A minibinder for a DjlA co-chaperone domain

The starting design is a 75-residue, three-helix minibinder that lies against a largely helical stretch of its target, the co-chaperone DjlA N-terminal domain-containing protein from Robiginitomaculum sp. All structures and binding outcomes here come from computer prediction, not from measurement.

Target: MTNTRADTLIEDYGKFTPMSMNEAGALAHRVFADGAASREEAEILLGACSLFDESDLGWRHVVSQEIQRHVLDDGQMRAGAEDWLIATLASLQTPQSISLDLVQGVMLAADNATAKLGQIGLRSALSCMKAVANDAQALSAQTG

Starting design: SREEIDKEFDELEEAIDKVDEKDLSDEEKEEAMMKLIPRMIDLVKKIIKLNPKAAEGFPPFFRFVFVVLLFFEKR

This is the structural model for those sequences.
Amino acid sequence: MTNTRADTLIEDYGKFTPMSMNEAGALAHRVFADGAASREEAEILLGACSLFDESDLGWRHVVSQEIQRHVLDDGQMRAGAEDWLIATLASLQTPQSISLDLVQGVMLAADNATAKLGQIGLRSALSCMKAVANDAQALSAQTG
Amino acid sequence: SREEIDKEFDELEEAIDKVDEKDLSDEEKEEAMMKLIPRMIDLVKKIIKLNPKAAEGFPPFFRFVFVVLLFFEKR
């Protein structure tokens, strides 16, 4: 099997995690210096989100950065990329905090994202709110 | 109360899913989402009232709300 740039990035990040956002970004720039991740590589990166803690801001930054490079061309959503992103986040069961990072980043960077992406972001935001509520309750709902 | 909070989560989840199920224009989806945002903010307030420490977890939610409002303003 040919080792993709995405596999290299995951391996190298895993050796040095946690990285700062700047360090993680620099690593990703070196790995993808020749151009943005391919569709296959983007899917590998998204699939790898289960390997790192959701609080790992370096990894979350890298994923957001490289997926933005994949779906956008100079601020313009590439043909079919929005639908692909939405379907792929669901299919891979990407953690909702990371999905929110991605949707937020794309909405800020894209000139032509649609309301459907914002709707997916709202769903992810609501799921994150539930996690906050549950953590804060520390299972105290059991007293009721 | 926690029961009230859980019901509101369920209602919001259903409301979001219904927007996706409808054959709505982009503008209609924007309008529907703009109506949901105040309900989500009110829910955050109820969660914080029940447990004030929860406030520490909501900055990412408010950041996203700000992004959504900017996104719709530039359209």
């Amino acid at each position: 099997m040919t080792n993709t740039r995405a596999d290299t990035l995951i391996e190298d990040y895993g050796k040095f995690t946690p990285m700062s956002m700047n360090e993680a970004g620099a690593l990703a720039h070196r790995v993808f210096a020749d151009g943005a991740a391919s569709r296959e590589e983007a899917e590998i990166l998204l699939g790898a989100c289960s390997l790192f803690d959701e609080s790992d801001l370096g990894w979350r930054h890298v994923v957001s950065q490289e997926i933005q490079r994949h779906v956008l061309d100079d601020g313009q959503m590439r043909a079919g990329a929005e639908d692909w992103l939405i379907a792929t986040l669901a299919s891979l069961q990407t953690p909702q905090s990371i999905s929110l990072d991605l949707v937020q980043g794309v909405m800020l960077a894209a000139d032509n994202a649609t309301a459907k992406l914002g709707q997916i972001g709202l769903r992810s935001a609501l799921s994150c709110m539930k996690a906050v509520a549950n953590d804060a309750q520390a299972l105290s709902a059991q007293t009721g | 109360s926690r029961e009230e909070i859980d019901k509101e989560f369920d209602e919001l989840e259903e409301a979001i899913d219904k927007v996706d199920e409808k054959d709505l224009s982009d503008e209609e989806k924007e309008e529907a989402m703009m109506k949901l945002i105040p309900r989500m903010i009110d829910l955050v307030k109820k969660i914080i009232k029940l447990n004030p420490k929860a406030a520490e977890g909501f900055p990412p939610f408010f950041r996203f709300v700000f992004v959504v409002l900017l996104f719709f303003e530039k359209r």

Residues numbered 100 or higher belong to the target, and lower numbers to the binder unless stated. Helix 1 sets F9, L12 and I16 against target L126, while E13 and D17 form salt bridges with K130 and R123. Helix 2 brings M33 and M40 to target L122, and V44 to M129. Helix 3 adds F58 and F61 at M129, and F64 between L100, M107 and A125. Each new design is made from the incumbent, the best so far, and compared with it.

1. Q: What happens with F9R and L12F, both in helix 1? A: The modelled interface deteriorates sharply. F9 lay across target L126, M129, K130 and A133, whereas arginine reaches only K130, a residue of like charge. F12 meets L126 just as leucine did. Stripping the ring from a mostly nonpolar patch is a likely cause, though the mutations are not separated.

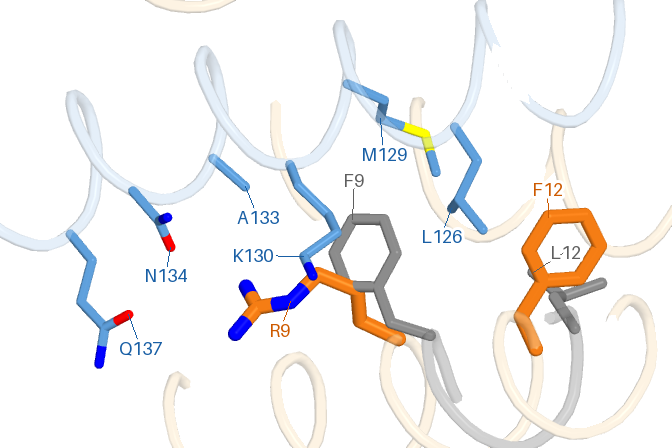
F9R and L12F near target L126, M129, K130 and A133, with old side chains gray, new ones orange and target residues blue. The close-ups each come from a single predicted structure, whose polar contacts are dashed; the text goes by what most predictions agree on, which may be fewer bonds.

2. Q: How does F61M, in helix 3, compare? A: It scores below the incumbent. Either side chain rests on target M129, and F64 even picks up V103, so the contacts leave the result unexplained. Perhaps a rigid, flat ring fills this space better than a flexible chain.

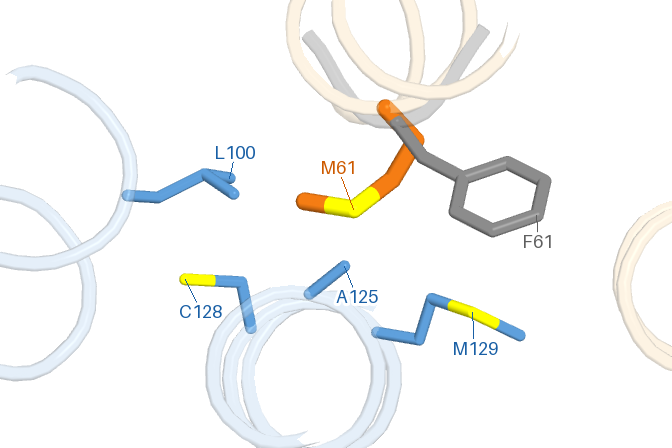
F61M with target L100, A125, C128 and M129.

3. Q: What about F61L together with D26K in helix 2? A: The pair is expected to hurt. Leucine keeps target M129 and adds A125 and C128. Lysine, however, gives up the aspartate's contact with T114 and its hydrogen bond to the A115 backbone. An exposed backbone NH suits a carboxylate and not an amine, but either mutation could be responsible.

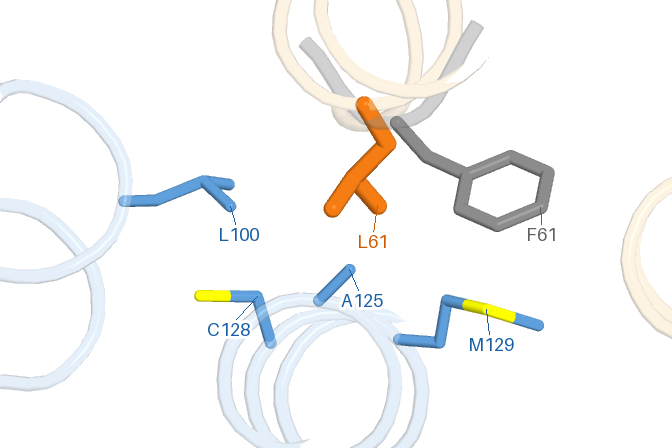
F61L beside target L100, A125, C128 and M129.

4. Q: What does adding a hydroxyl through F9Y do? A: This design is expected to be a weaker binder. Tyrosine gains hydrogen bonds to the backbone of target M129 and K130 but leaves A133, and nearby E13 loses both L126 and its salt bridge to K130. The new bonds apparently do not repay the disturbance.

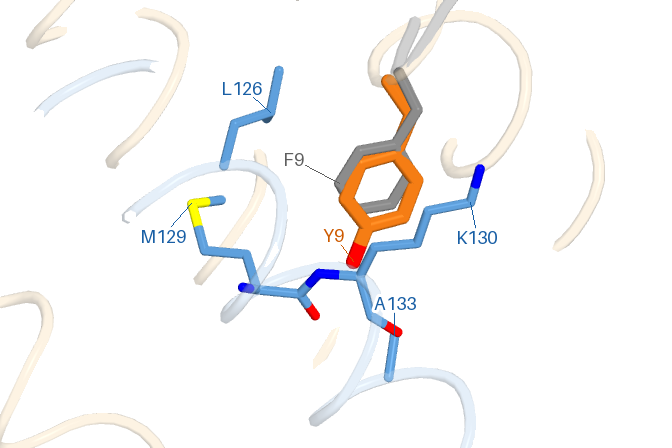
F9Y with target L126, M129, K130 and A133.

5. Q: Where do D26W and M40E, both in helix 2, leave the design? A: Far below the incumbent. M40 covered target L122, L126 and M129, which glutamate only grazes. W26 touches A115 and K116 but forfeits the backbone hydrogen bond. Placing a charge in a hydrophobic patch is probably costly, although its share cannot be separated from the tryptophan's.

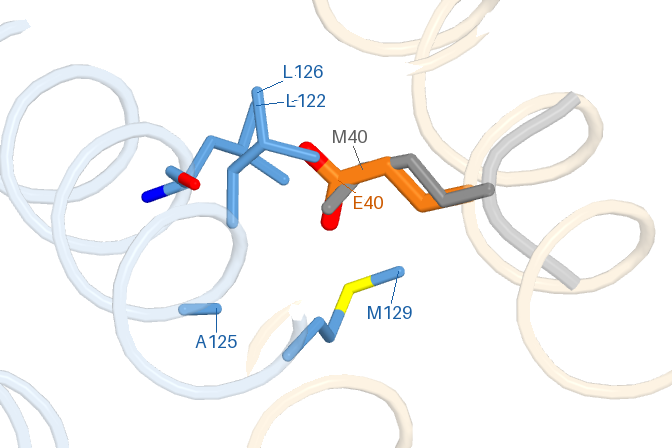
M40E among target L122, A125, L126 and M129.

6. Q: What follows from M33L and V44A, also in helix 2? A: The modelled interface improves, and this design becomes the incumbent. Leucine keeps target Q119 and L122 while releasing A115 and G118, and alanine hardly reaches the M129 that valine touched. Meanwhile I37 gains L122, I47 gains M129 and F61 gains A125. The shorter side chains may let their neighbours settle closer, though neither mutation earns the credit alone.

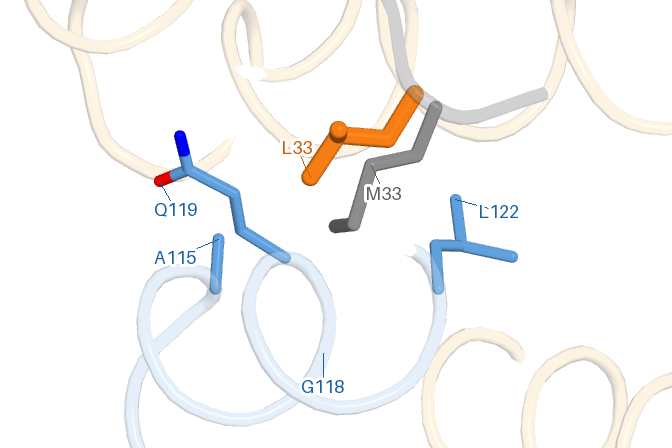
M33L beside target A115, G118, Q119 and L122.

7. Q: And I37M, one turn along from L33? A: It is expected to hurt. Both residues meet target L122, and the changes elsewhere are mixed: D20 and F64 regain Q119 and L122, while K74 loses a hydrogen bond to the L108 backbone. No clear cause emerges, though branched isoleucine may hold its place more firmly.

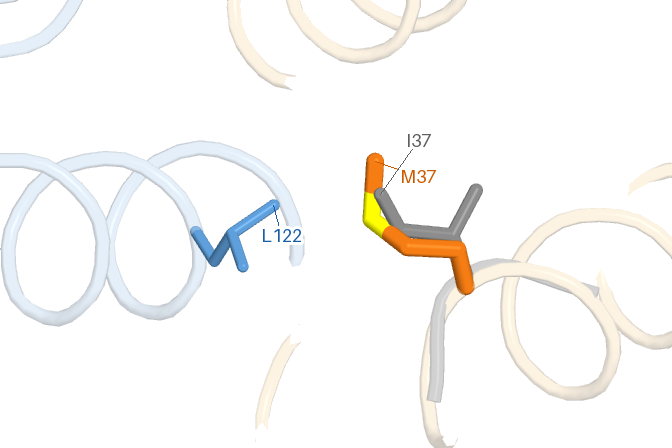
I37M next to target L122.

8. Q: Suppose L33M restores methionine while R75N changes the last residue? A: The design scores below the incumbent. M33 recovers target A115 and G118, but I37 lets go of L122 and I47 of M129, reversing gains from design 6. Asparagine also loses the arginine's hydrogen bond to the A113 backbone and its contact with T114 and A115. Either end of the change could matter.

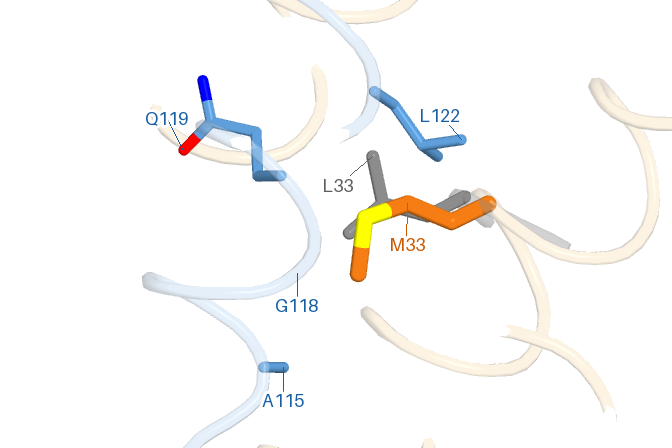
L33M with target A115, G118, Q119 and L122.

9. Q: How do F9Y, E30M and R75V fare together? A: A weaker binder is expected. M30 reaches target A115, which glutamate only brushed, but V75 makes no lasting contact and Y9 drops M129 and A133. E13 again loses L126 and its salt bridge to K130. That echo of design 4 suggests that tyrosine contributes to the decline.

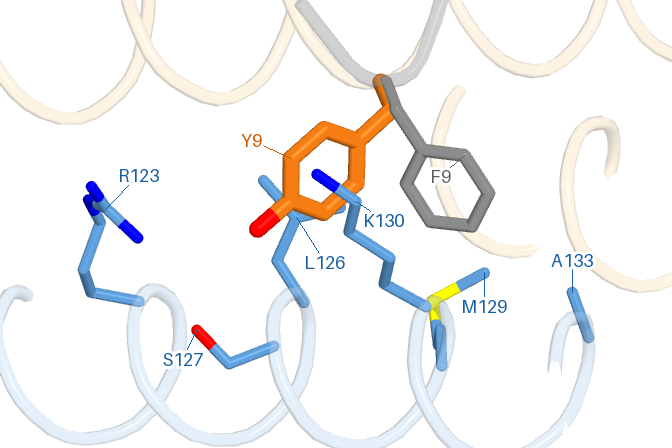
F9Y near target L126, M129, K130 and A133.

10. Q: What of V19E, L33V and F61Y, one in each helix? A: The modelled interface deteriorates. Position 19 stays at the fringe of target Q119, and Y61 adds L100 and C128. Valine at 33 keeps Q119 but falls short of L122, and I16 loses its backbone hydrogen bond to Q119. Valine may be too small here, although the other mutations cloud that reading.

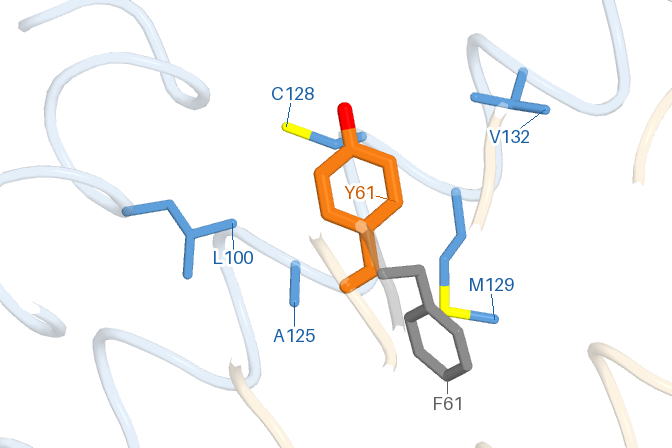
F61Y among target L100, A125, C128, M129 and V132.

11. Q: What does R2W do at the start of helix 1? A: It is expected to help, and the design becomes the incumbent. Arginine made hydrogen bonds to target N134 and Q137; tryptophan gives them up and lies against A136 and Q137. Exposed hydrogen bonds compete with water, so covering this surface with a broad ring is plausibly worth more.

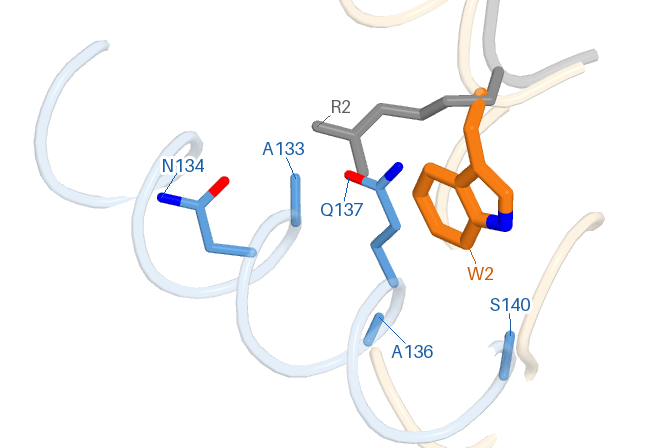
R2W beside target A133, N134, A136, Q137 and S140.

12. Q: How does the design respond to D26E with I37M? A: It is expected to be a much weaker binder. The longer glutamate keeps target T114 and the hydrogen bond to the A115 backbone, but no longer nestles against A115. M37 leaves L122, while M40 loses A125 and I47 loses M129. I37M already scored lower alone, so it probably shares the blame.

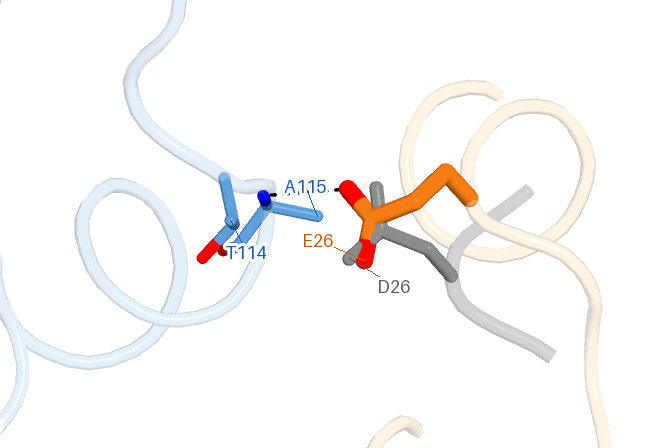
D26E with target T114 and A115.

13. Q: What comes of P60K, F64W and R75W, in and just after helix 3? A: The design scores far below the incumbent. Proline scarcely met target C128, and lysine brings a positive charge near the target's own R60. W64 trades C128 for V103 and G121, while W75 loses the hydrogen bond to the A113 backbone. Repulsion, extra bulk and the detached tail are all possible causes.

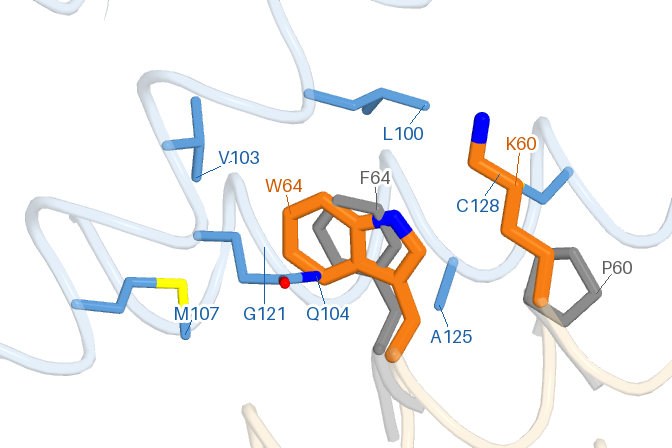
F64W and P60K near target L100, V103, Q104, M107, G121, A125 and C128.

14. Q: What is the effect of I16F in helix 1 with F58L and F71S in helix 3? A: A stronger binder is expected, and all three pass into the new incumbent. F16 keeps target L122 and R123 and spreads onto Q119 and L126, while D20 gains a hydrogen bond to Q119 and a salt bridge to R123. L58 retains M129 and V132. Serine largely abandons the M107, A113, L117 and G118 surface that F71 covered. Fuller coverage by F16 is a plausible explanation, but it is not tested alone.

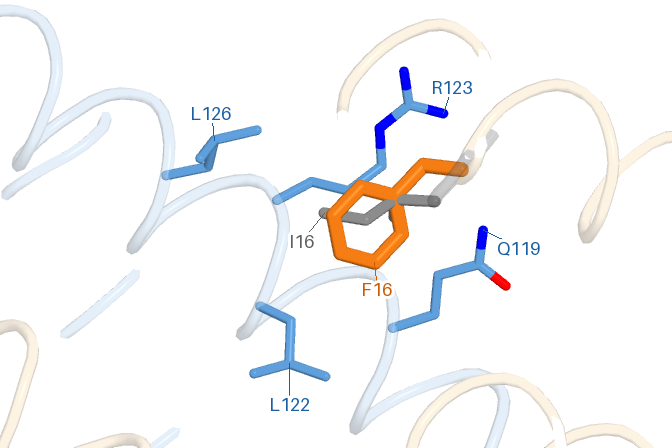
I16F against target Q119, L122, R123 and L126.

15. Q: What happens when E30L makes a helix 2 residue nonpolar? A: The modelled interface deteriorates markedly. Glutamate only skimmed target A115, whereas leucine presses against A115, G118 and Q119. Other helix 2 residues also gain contacts, but F16 and D20 lose their hydrogen bonds to Q119. Leucine seems to draw Q119 away from helix 1, so added contact comes at a price.

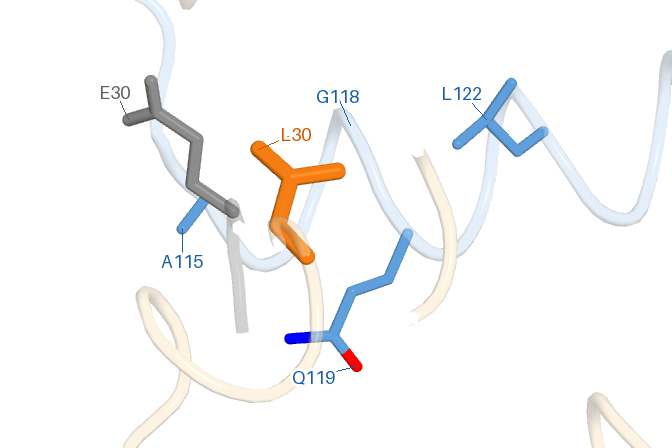
E30L beside target A115, G118, Q119 and L122.

16. Q: How do K29R, K46Q and I47T, all in helix 2, compare? A: The design scores about level with the incumbent, which stays. Arginine repeats lysine's contacts with target A115 and K116 and its hydrogen bond to Q119. Position 46 has no stable partner either way, and T47 keeps A133 while losing M129. These changes appear tolerated, unless their effects cancel.

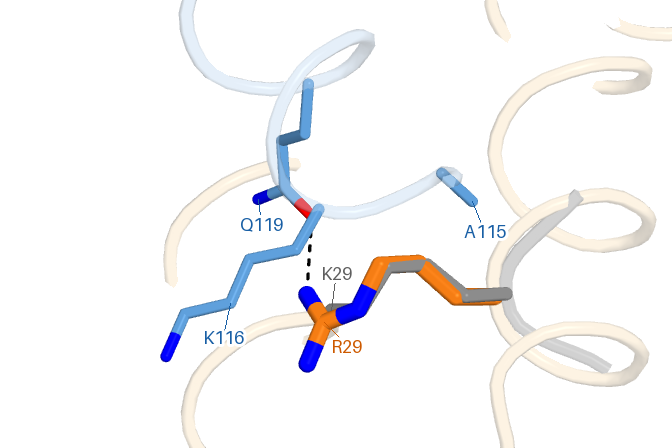
K29R with target A115, K116 and Q119.

17. Q: And K74R, at the end of helix 3? A: The modelled interface is essentially unchanged, and the incumbent remains. Both side chains donate hydrogen bonds to the backbone of target M107, L108 and A110. Carbonyls exposed at a helix end welcome a positive group, and either residue seems to serve.

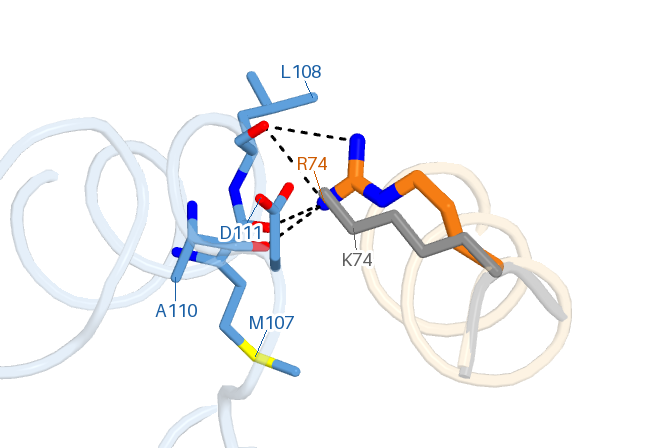
K74R near target M107, L108, A110 and D111.

The best overall is design 14, carrying R2W, I16F, M33L, V44A, F58L and F71S. It scores far above the start, and its interface is predicted with confidence.

Final design: SWEEIDKEFDELEEAFDKVDEKDLSDEEKEEALMKLIPRMIDLAKKIIKLNPKAAEGLPPFFRFVFVVLLSFEKR

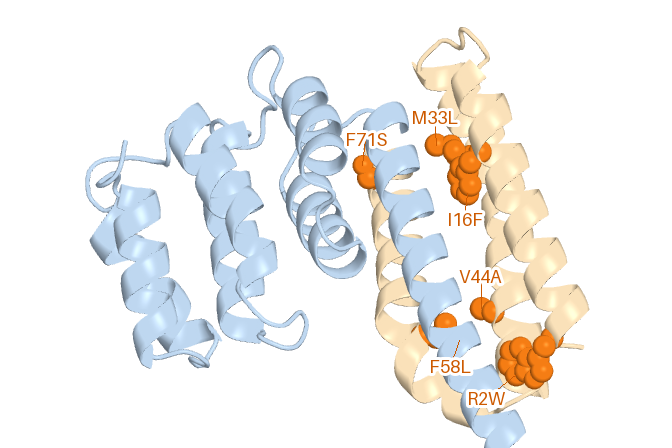
The whole final complex, with the target pale blue, the binder pale orange and side chains that differ from the start as orange spheres.

What does this target want from a binder? The predictions favor nonpolar cover along target L122, A125, L126, M129 and A133, supplied by F9, F16, L33, I37, M40 and F61, with F64 extending it toward L100 and M107. Single mutations support phenylalanine over tyrosine at 9, phenylalanine over methionine at 61, isoleucine over methionine at 37, and tryptophan over arginine at 2. The case for F16, L33, M40 and F64 rests on combined changes.

Around that core, the favored design keeps polar partners: acidic E13, D17 and D20 for target R123, D20 also for Q119, aspartate at 26 for the A115 backbone, and lysine or arginine at 29 and 74. The predictions argue against leucine at 30 and, less directly, against charges at 9 and 40 or a positive residue at 60. They also warn against a side chain that gains contacts of its own while displacing those of its neighbours.